Scientist: The target is a bacterial CSD domain-containing protein: MATGTITRIVKDRGFGFIQPEGATQEVFFHKSALESGSFDELAEGGTVEFDTEPDPRQPERSRAVRVRPRS

The starting nanobody, numbered sequentially along its chain, is: QVQLQESGGGLVQAGGSLRLSCAASERTSSISAMGWFRQGPGKEREFAAAILSYVDLPYYADSVKGRFTISRDNDKNTVYLQMNSLKPDDTAVYYCAASERLSSRLVGRIKFYDYWGQGTQVTVSS

Backbone model:
């Protein structure tokens, strides 16, 4: 389980990016990874909790899963 | 290990269009972003446009929004910069750049990019 800040939301395409605390790179999430709350109500700068799993498009990267807003 | 090859530069009259291409030598090197920077006479190199190749998300400098369009081909190894409504101030050497890092916030920064092409000259005459 990790905590991070939403850095970008692309609402019309249903995805965003999170900067994990203490990490040097952002991680991708799709709206389907959201466990609570509404994707349309997410805001850049918001804090989330999440897990990571290998990204199926680029397995050497991770993507965020089980994303939960903490506002 | 990524080599970038630009093409498509040249001389064009103001109001005209030009399409730049940049081919990357290796698709599987985990390139996360490709973009274009430009350096006009007596100016510093500045951001023009970039695309997060992972999700094909485009970014533009304010000075080119609405006139330039960045895209990628089906093989995802080549990016294009369609430049419309060109002005004399667009005269510059245009450099292709690529990064293996994923960031939604740093794509406009020169130091974000690890790989650079040799540049292609675009000259816009009045």
């Amino acid at each position: 389980m990790a905590t991070g800040t939403i850095t970008r939301i692309v609402k019309d395409r249903g995805f965003g990016f999170i900067q994990p605390e203490g990490a040097t790179q952002e991680v991708f999430f799709h709206k389907s990874a959201l466990e609570s709350g509404s994707f349309d109500e997410l805001a850049e700068g918001g804090t989330v909790e999440f897990d990571t799993e290998p990204d199926p498009r680029q397995p050497e990267r991770s993507r965020a899963v089980r994303v939960r807003p903490r506002s | 290990q990524v080599q970038l090859q630009e093409s498509g530069g040249g001389l064009v009259q103001a109001g005209g269009s030009l399409r730049l291409s940049c081919a990357a030598s290796e698709r599987t090197s985990s390139i996360s972003a490709m973009g274009w920077f430009r350096q006009g006479p007596g100016k510093e190199r500045e951001f023009a446009a970039a695309i997060l190749s992972y999700v094909d998300l485009p970014y533009y400098a304010d000075s080119v929004k609405g006139r330039f369009t960045i895209s990628r081909d089906n093989d995802k190894n080549t990016v294009y910069l369609q430049m419309n409504s060109l002005k004399p101030d667009d005269t510059a050497v245009y450099y292709c750049a690529a990064s293996e890092r994923l960031s939604s916030r740093l794509v406009g920064r020169i130091k974000f990019y690890d790989y650079w092409g040799q540049g292609t000259q675009v000259t816009v005459s009045s």

Colleague: All structures and binding outcomes here are computed estimates, and none has been measured.

Scientist: The binder's V55, in CDR2, rests against target F15 and F28, and its backbone hydrogen-bonds to R13. Tell me what V55T does to affinity.

Colleague: It lowers predicted affinity. Threonine keeps those contacts, but neighboring binder Y54 loses some of its own. A hydroxyl probably suits this aromatic patch less well than a methyl.

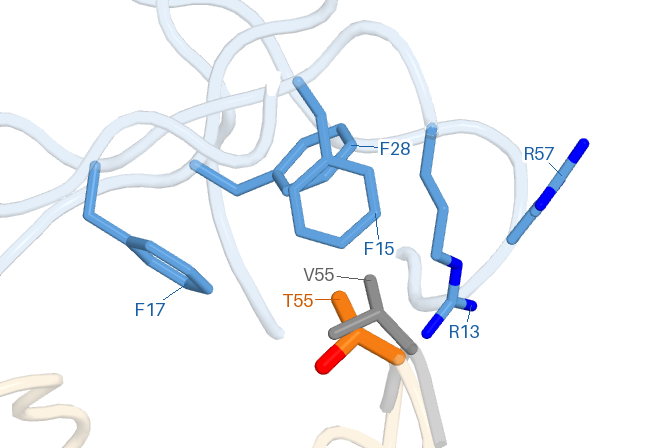
V55T near target F15 and F28, with the old side chain gray, the new one orange and target residues blue. Each close-up shows one of several predicted models, with close polar atoms joined by dashes; only those that persist from model to model count as bonds in the text.

Scientist: Binder L57 touches target V10. L102, in CDR3, lies against target F17 and makes backbone hydrogen bonds with Q25 and E26. Would L57F+L102F outcompete the baseline?

Colleague: No, it is predicted to lose badly. Both rings find extra contacts, but the backbone pairing with target E26 disappears, as do bonds to R8 and R61. Bulk may be the problem, though this variant cannot separate the swaps.

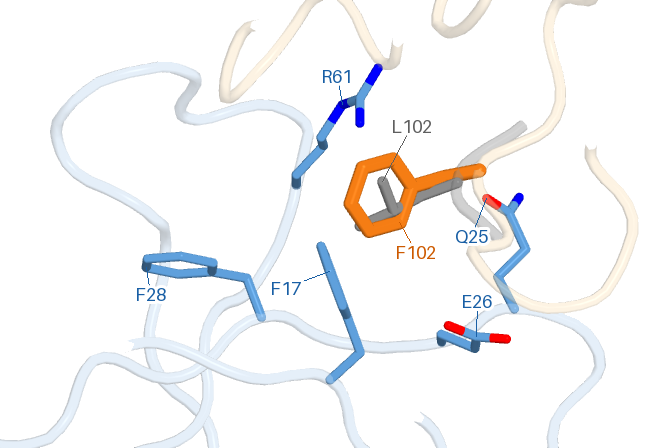
L102F with target F17, Q25, E26, F28 and R61.

Scientist: Binder R105 leans on target T7. True or false: R105Q weakens binding.

Colleague: False, predicted binding strengthens. Glutamine keeps that contact and hydrogen-bonds to the T7 backbone, so its shorter, neutral side chain seems a better fit. R105Q joins the baseline.

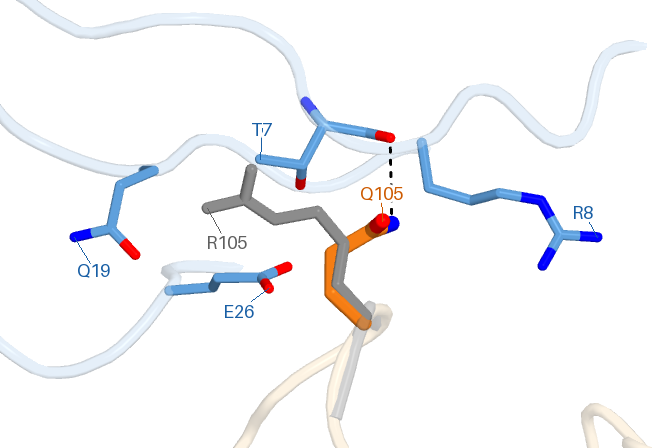
R105Q with target T7, R8, Q19 and E26.

Scientist: Binder S104 hydrogen-bonds to target T7 and E26 and nestles against R8 and F17, while binder L57 touches V10. Classify L57Y+S104D as affinity-enhancing, affinity-reducing or neutral.

Colleague: Strongly affinity-reducing, by prediction. The binder shifts position. Its D104 forms a salt bridge with target R8 and its Y57 bonds to the R13 backbone, but the serine's hydrogen bonds are gone. The new contacts apparently cannot replace the old arrangement, and either swap could be responsible.

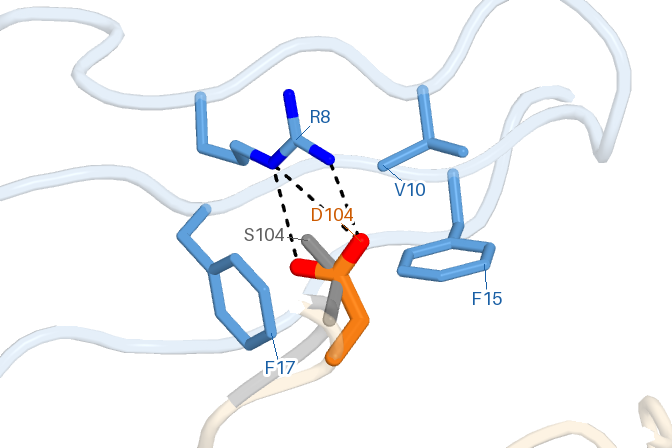
S104D with target R8, V10, F15 and F17, the old binder superposed on the new pose.

Scientist: Binder E100 hydrogen-bonds through its backbone to target R61. What does E100D do to affinity?

Colleague: It leaves predicted affinity about unchanged, so the baseline keeps E100. Aspartate makes the same bond, which needs no particular side chain.

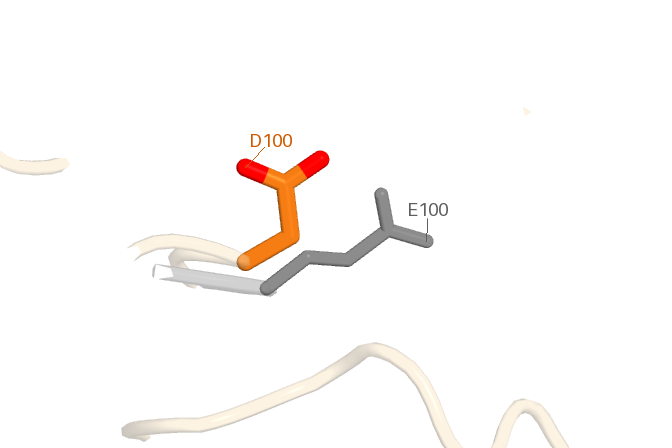
E100D, with no target residue close enough to draw.

Scientist: In CDR1, binder S29 has a backbone bond to target Q58. Binder Y54 contacts target F28, D55, R57 and Q58, hydrogen-bonding to D55 and, through its backbone, R57. Would S29Q+Y54E beat the baseline?

Colleague: Plausibly not; the predictions are evenly matched, and the baseline stays. Binder Q29 has no lasting contact, and E54 retains only Q58 and the backbone bond to R57. The tyrosine's other contacts may be dispensable, unless the swaps offset each other.

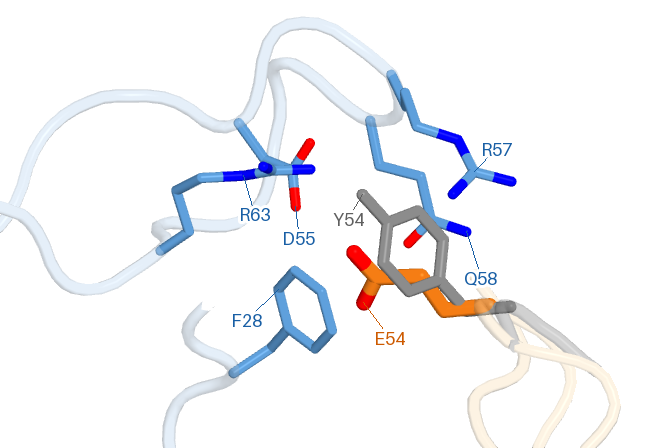
Y54E with target F28, D55, R57, Q58 and R63.

Scientist: Back to binder V55, against target F15 and F28. True or false: V55L makes a weaker binder.

Colleague: True, it is predicted to be weaker. Leucine keeps valine's contacts and also reaches target F17, so the contacts alone don't explain it. Since threonine also falls short, the site may want both valine's shape and its nonpolar character.

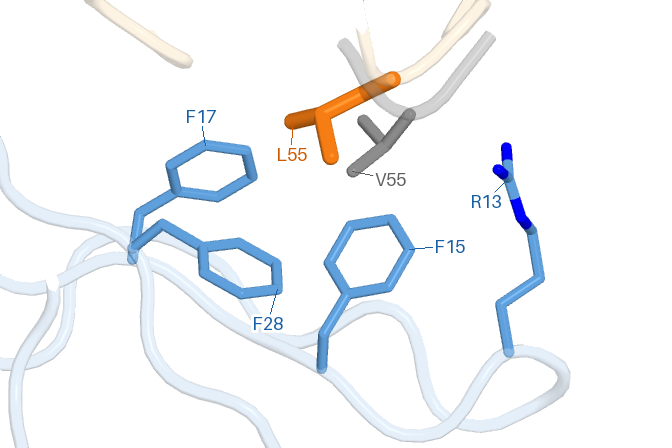
V55L with target R13, F15, F17 and F28.

Scientist: Binder L102 covers target F17 and pairs backbones with E26. How would you classify L102P?

Colleague: As sharply affinity-reducing in the predictions, with no reliable binding pose to inspect. Proline lacks an amide hydrogen and constrains the chain, so it probably disrupts that pairing.

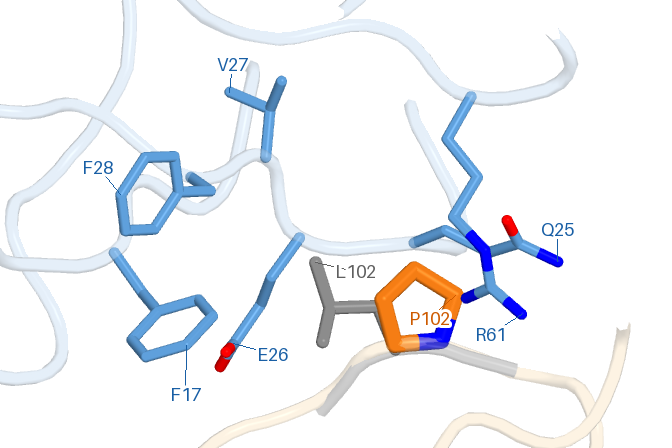
L102P with target F17, Q25, E26, V27, F28 and R61.

Scientist: Binder V55 touches target F15 and F28, and binder Q105 bonds to the T7 backbone. Tell me what V55A+Q105R does to affinity.

Colleague: Predicted affinity falls steeply. Alanine no longer reaches F28, and arginine gives up the T7 bond. Q105R undoes an earlier gain, so it probably contributes, but alanine's share is uncertain.

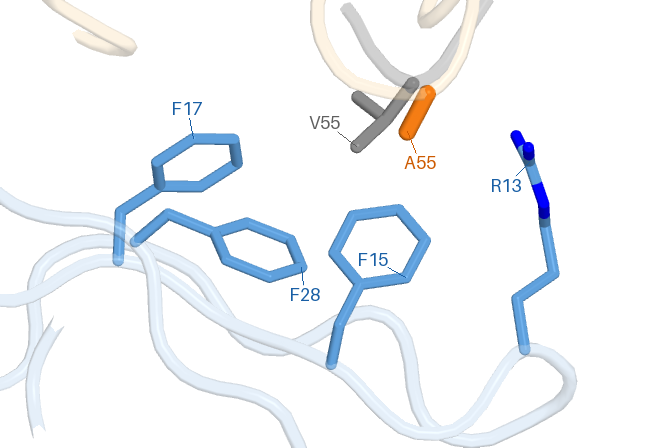
V55A with target R13, F15, F17 and F28.

Scientist: Binder S103 hydrogen-bonds to target E26. Would S103K outcompete the baseline?

Colleague: No, it is expected to lose by a wide margin. Despite its opposite charge, lysine bypasses E26 and bonds to target Q19 and the T24 backbone. Next door, binder S104 loses T7, R8 and F17, suggesting that the long side chain unsettles the loop.

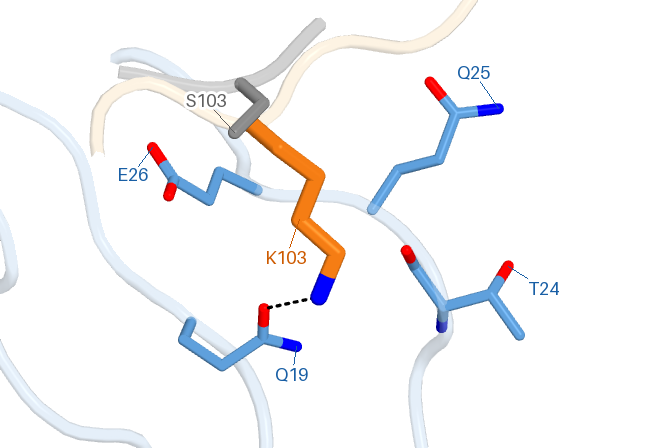
S103K with target Q19, T24, Q25 and E26.

Scientist: Binder L52 sits against target F17, and binder R101 only grazes Q25. True or false: L52I+R101L weakens binding.

Colleague: False, the model favors it, and both swaps enter the baseline. Binder L101 settles against Q25, while I52 makes only slight contact with F17. Target R61 now bonds to the backbones of binder S29 and I31 instead of E100. Better packing at Q25 may help, but neither swap can be credited alone.

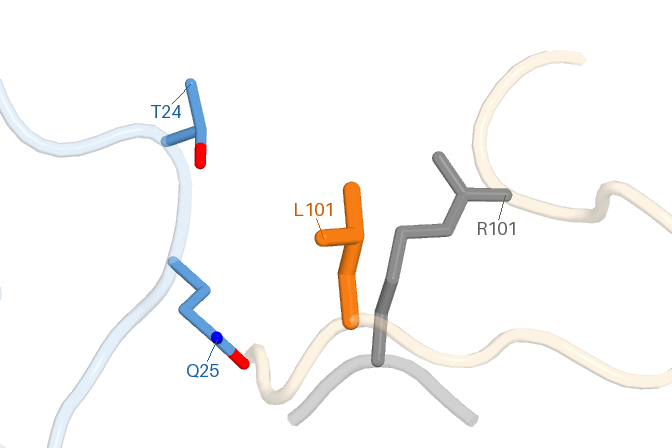
R101L with target T24 and Q25.

Scientist: Binder L102 now touches target F17, E26 and V27, with backbone bonds to Q25 and E26. Classify L102F by itself.

Colleague: Heavily affinity-reducing, according to the model. The E26 pairing survives, but the V27 contact and Q25 bond go, and binder S104 loses F17. The rigid ring seems to fit poorly where leucine sits, which could also account for the L57F+L102F result.

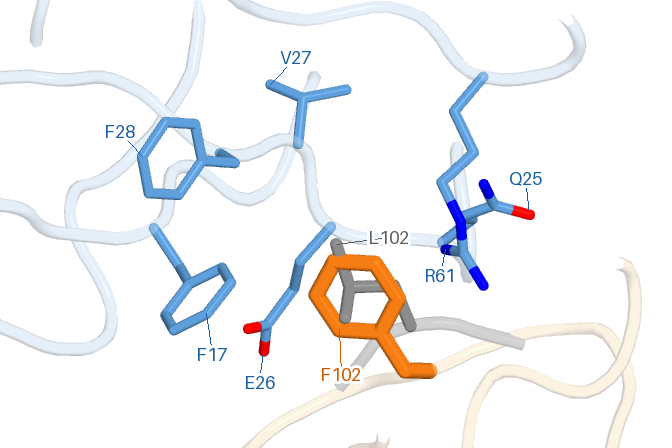
L102F with target F17, Q25, E26, V27, F28 and R61.

Scientist: Binder E100 now just brushes target Q25. What happens to affinity with E100R?

Colleague: Little changes in the prediction, so E100 stays. Binder R100 makes a backbone bond to target R61, while binder S29 and I31 lose theirs. With both a shorter acid and a reversed charge tolerated, this side chain seems to matter little.

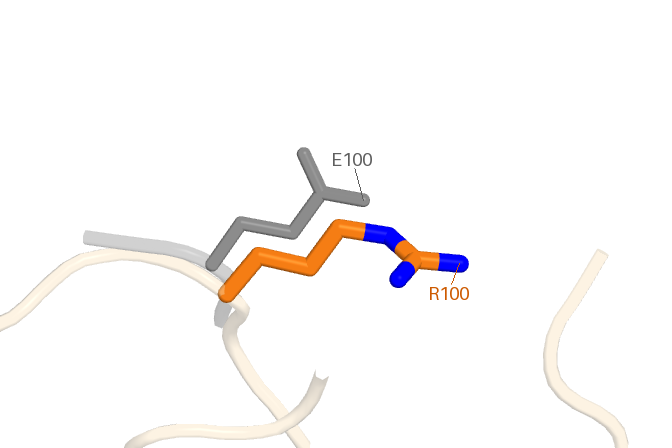
E100R, with no target residue near enough to show.

Scientist: Binder S104 hydrogen-bonds to target T7 and E26, beside R8 and F17. Could S104A outcompete the baseline?

Colleague: No, its predicted binding is far weaker. Alanine still touches R8 and F17 and keeps the backbone bond to E26, but the side-chain bonds vanish. That points to the hydroxyl as an anchor.

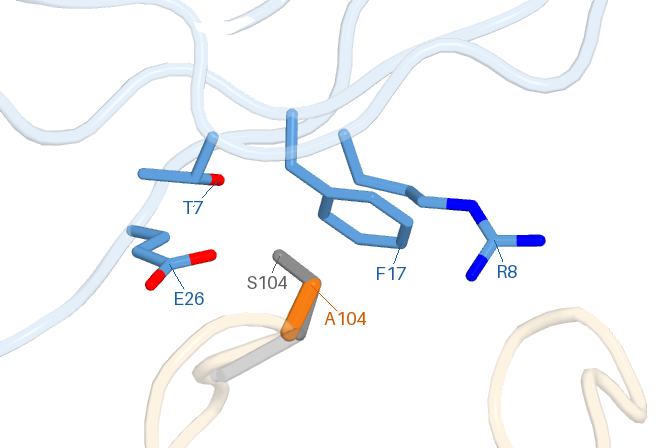
S104A with target T7, R8, F17 and E26.

Scientist: Binder L57 lies against target V10 and F17, and binder L102 against F17, E26 and V27. True or false: L57R+L102M weakens binding.

Colleague: True, and predicted binding drops drastically, with no trustworthy pose. Arginine brings charge to a nonpolar patch, and methionine lacks leucine's branch. Either might be the cause, but there are no contacts to judge by.

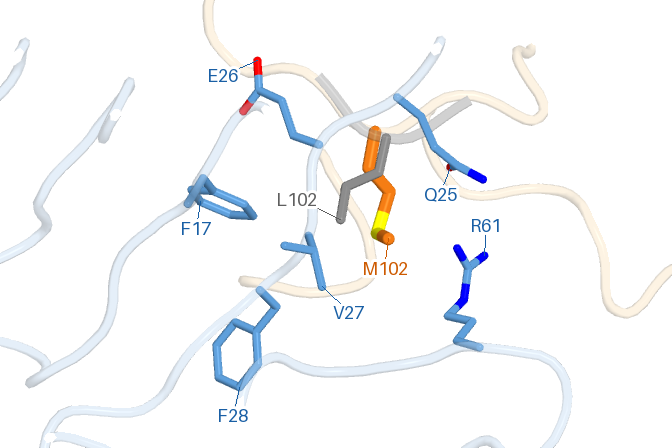
L102M with target F17, Q25, E26, V27, F28 and R61, the variant superposed on the earlier design's pose.

Scientist: Binder Y54 now contacts target F28, D55, Q58 and R61, and hydrogen-bonds to D55 and R63. Where would you class Y54F?

Colleague: As affinity-enhancing in the model, and it becomes the baseline. The ring stays against F28 and Q58, and the backbone bonds to target R57. The hydroxyl's bonds are lost, but perhaps they never repaid the cost of shedding water. That would also fit the neutral S29Q+Y54E result.

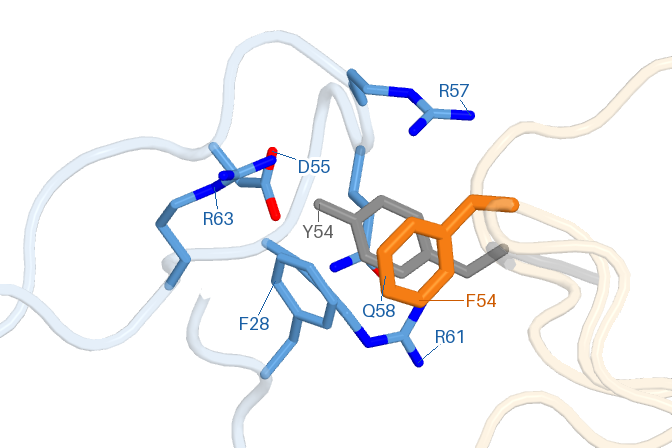
Y54F with target F28, D55, R57, Q58, R61 and R63.

Scientist: On this baseline, binder S104 still bonds to target T7 and E26. Tell me what S104A does to affinity here.

Colleague: It again cuts predicted affinity sharply. The hydroxyl's bonds disappear, binder Q105 loses its bond to the T7 backbone, and binder L102 loses V27. Serine probably helps position its neighbors too.

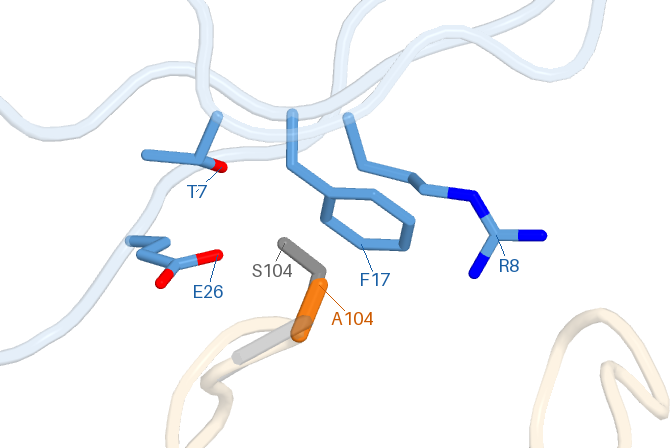
S104A in the F54 binder, with target T7, R8, F17 and E26.

Scientist: Which design comes out best overall?

Colleague: The one carrying L52I+Y54F+R101L+R105Q. It is predicted to bind far better than the start, with a confidently modelled interface: QVQLQESGGGLVQAGGSLRLSCAASERTSSISAMGWFRQGPGKEREFAAAIISFVDLPYYADSVKGRFTISRDNDKNTVYLQMNSLKPDDTAVYYCAASELLSSQLVGRIKFYDYWGQGTQVTVSS

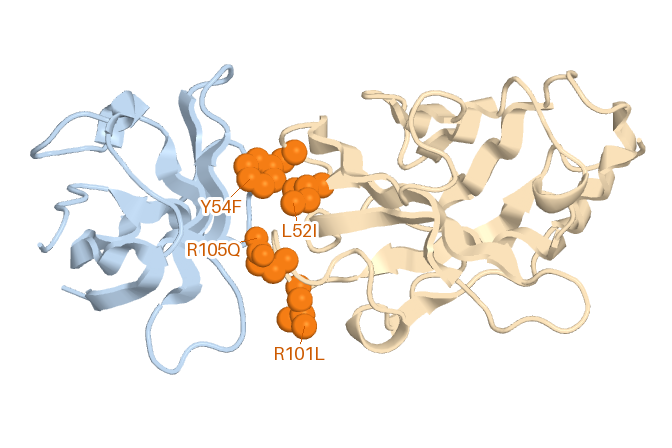
The final complex, with the target pale blue, the binder pale orange and the changed side chains as orange spheres.

Scientist: So what does this target want from a binder?

Colleague: The predictions favor a closely fitted CDR3 running along target E26. Binder position 102 needs leucine, pairing backbones with E26 while covering F17 and V27. Serines at 103 and 104 supply short hydrogen bonds to E26 and, from 104, to T7. Glutamine at 105 adds a bond to the T7 backbone.

From CDR2, they favor nonpolar side chains over the target's V10, F15, F17 and F28: phenylalanine at binder position 54, valine at 55 and leucine at 57, although 57 changes only in double swaps. Binder I52 and L101 are supported only as a pair, and position 100 tolerates either charge.

The predictions argue against proline or phenylalanine at binder position 102, lysine at 103, removing the hydroxyl at 104, and threonine or leucine at 55. Extra contacts or a new salt bridge don't guarantee better predicted binding, especially when the CDR3 hydrogen bonds are disturbed.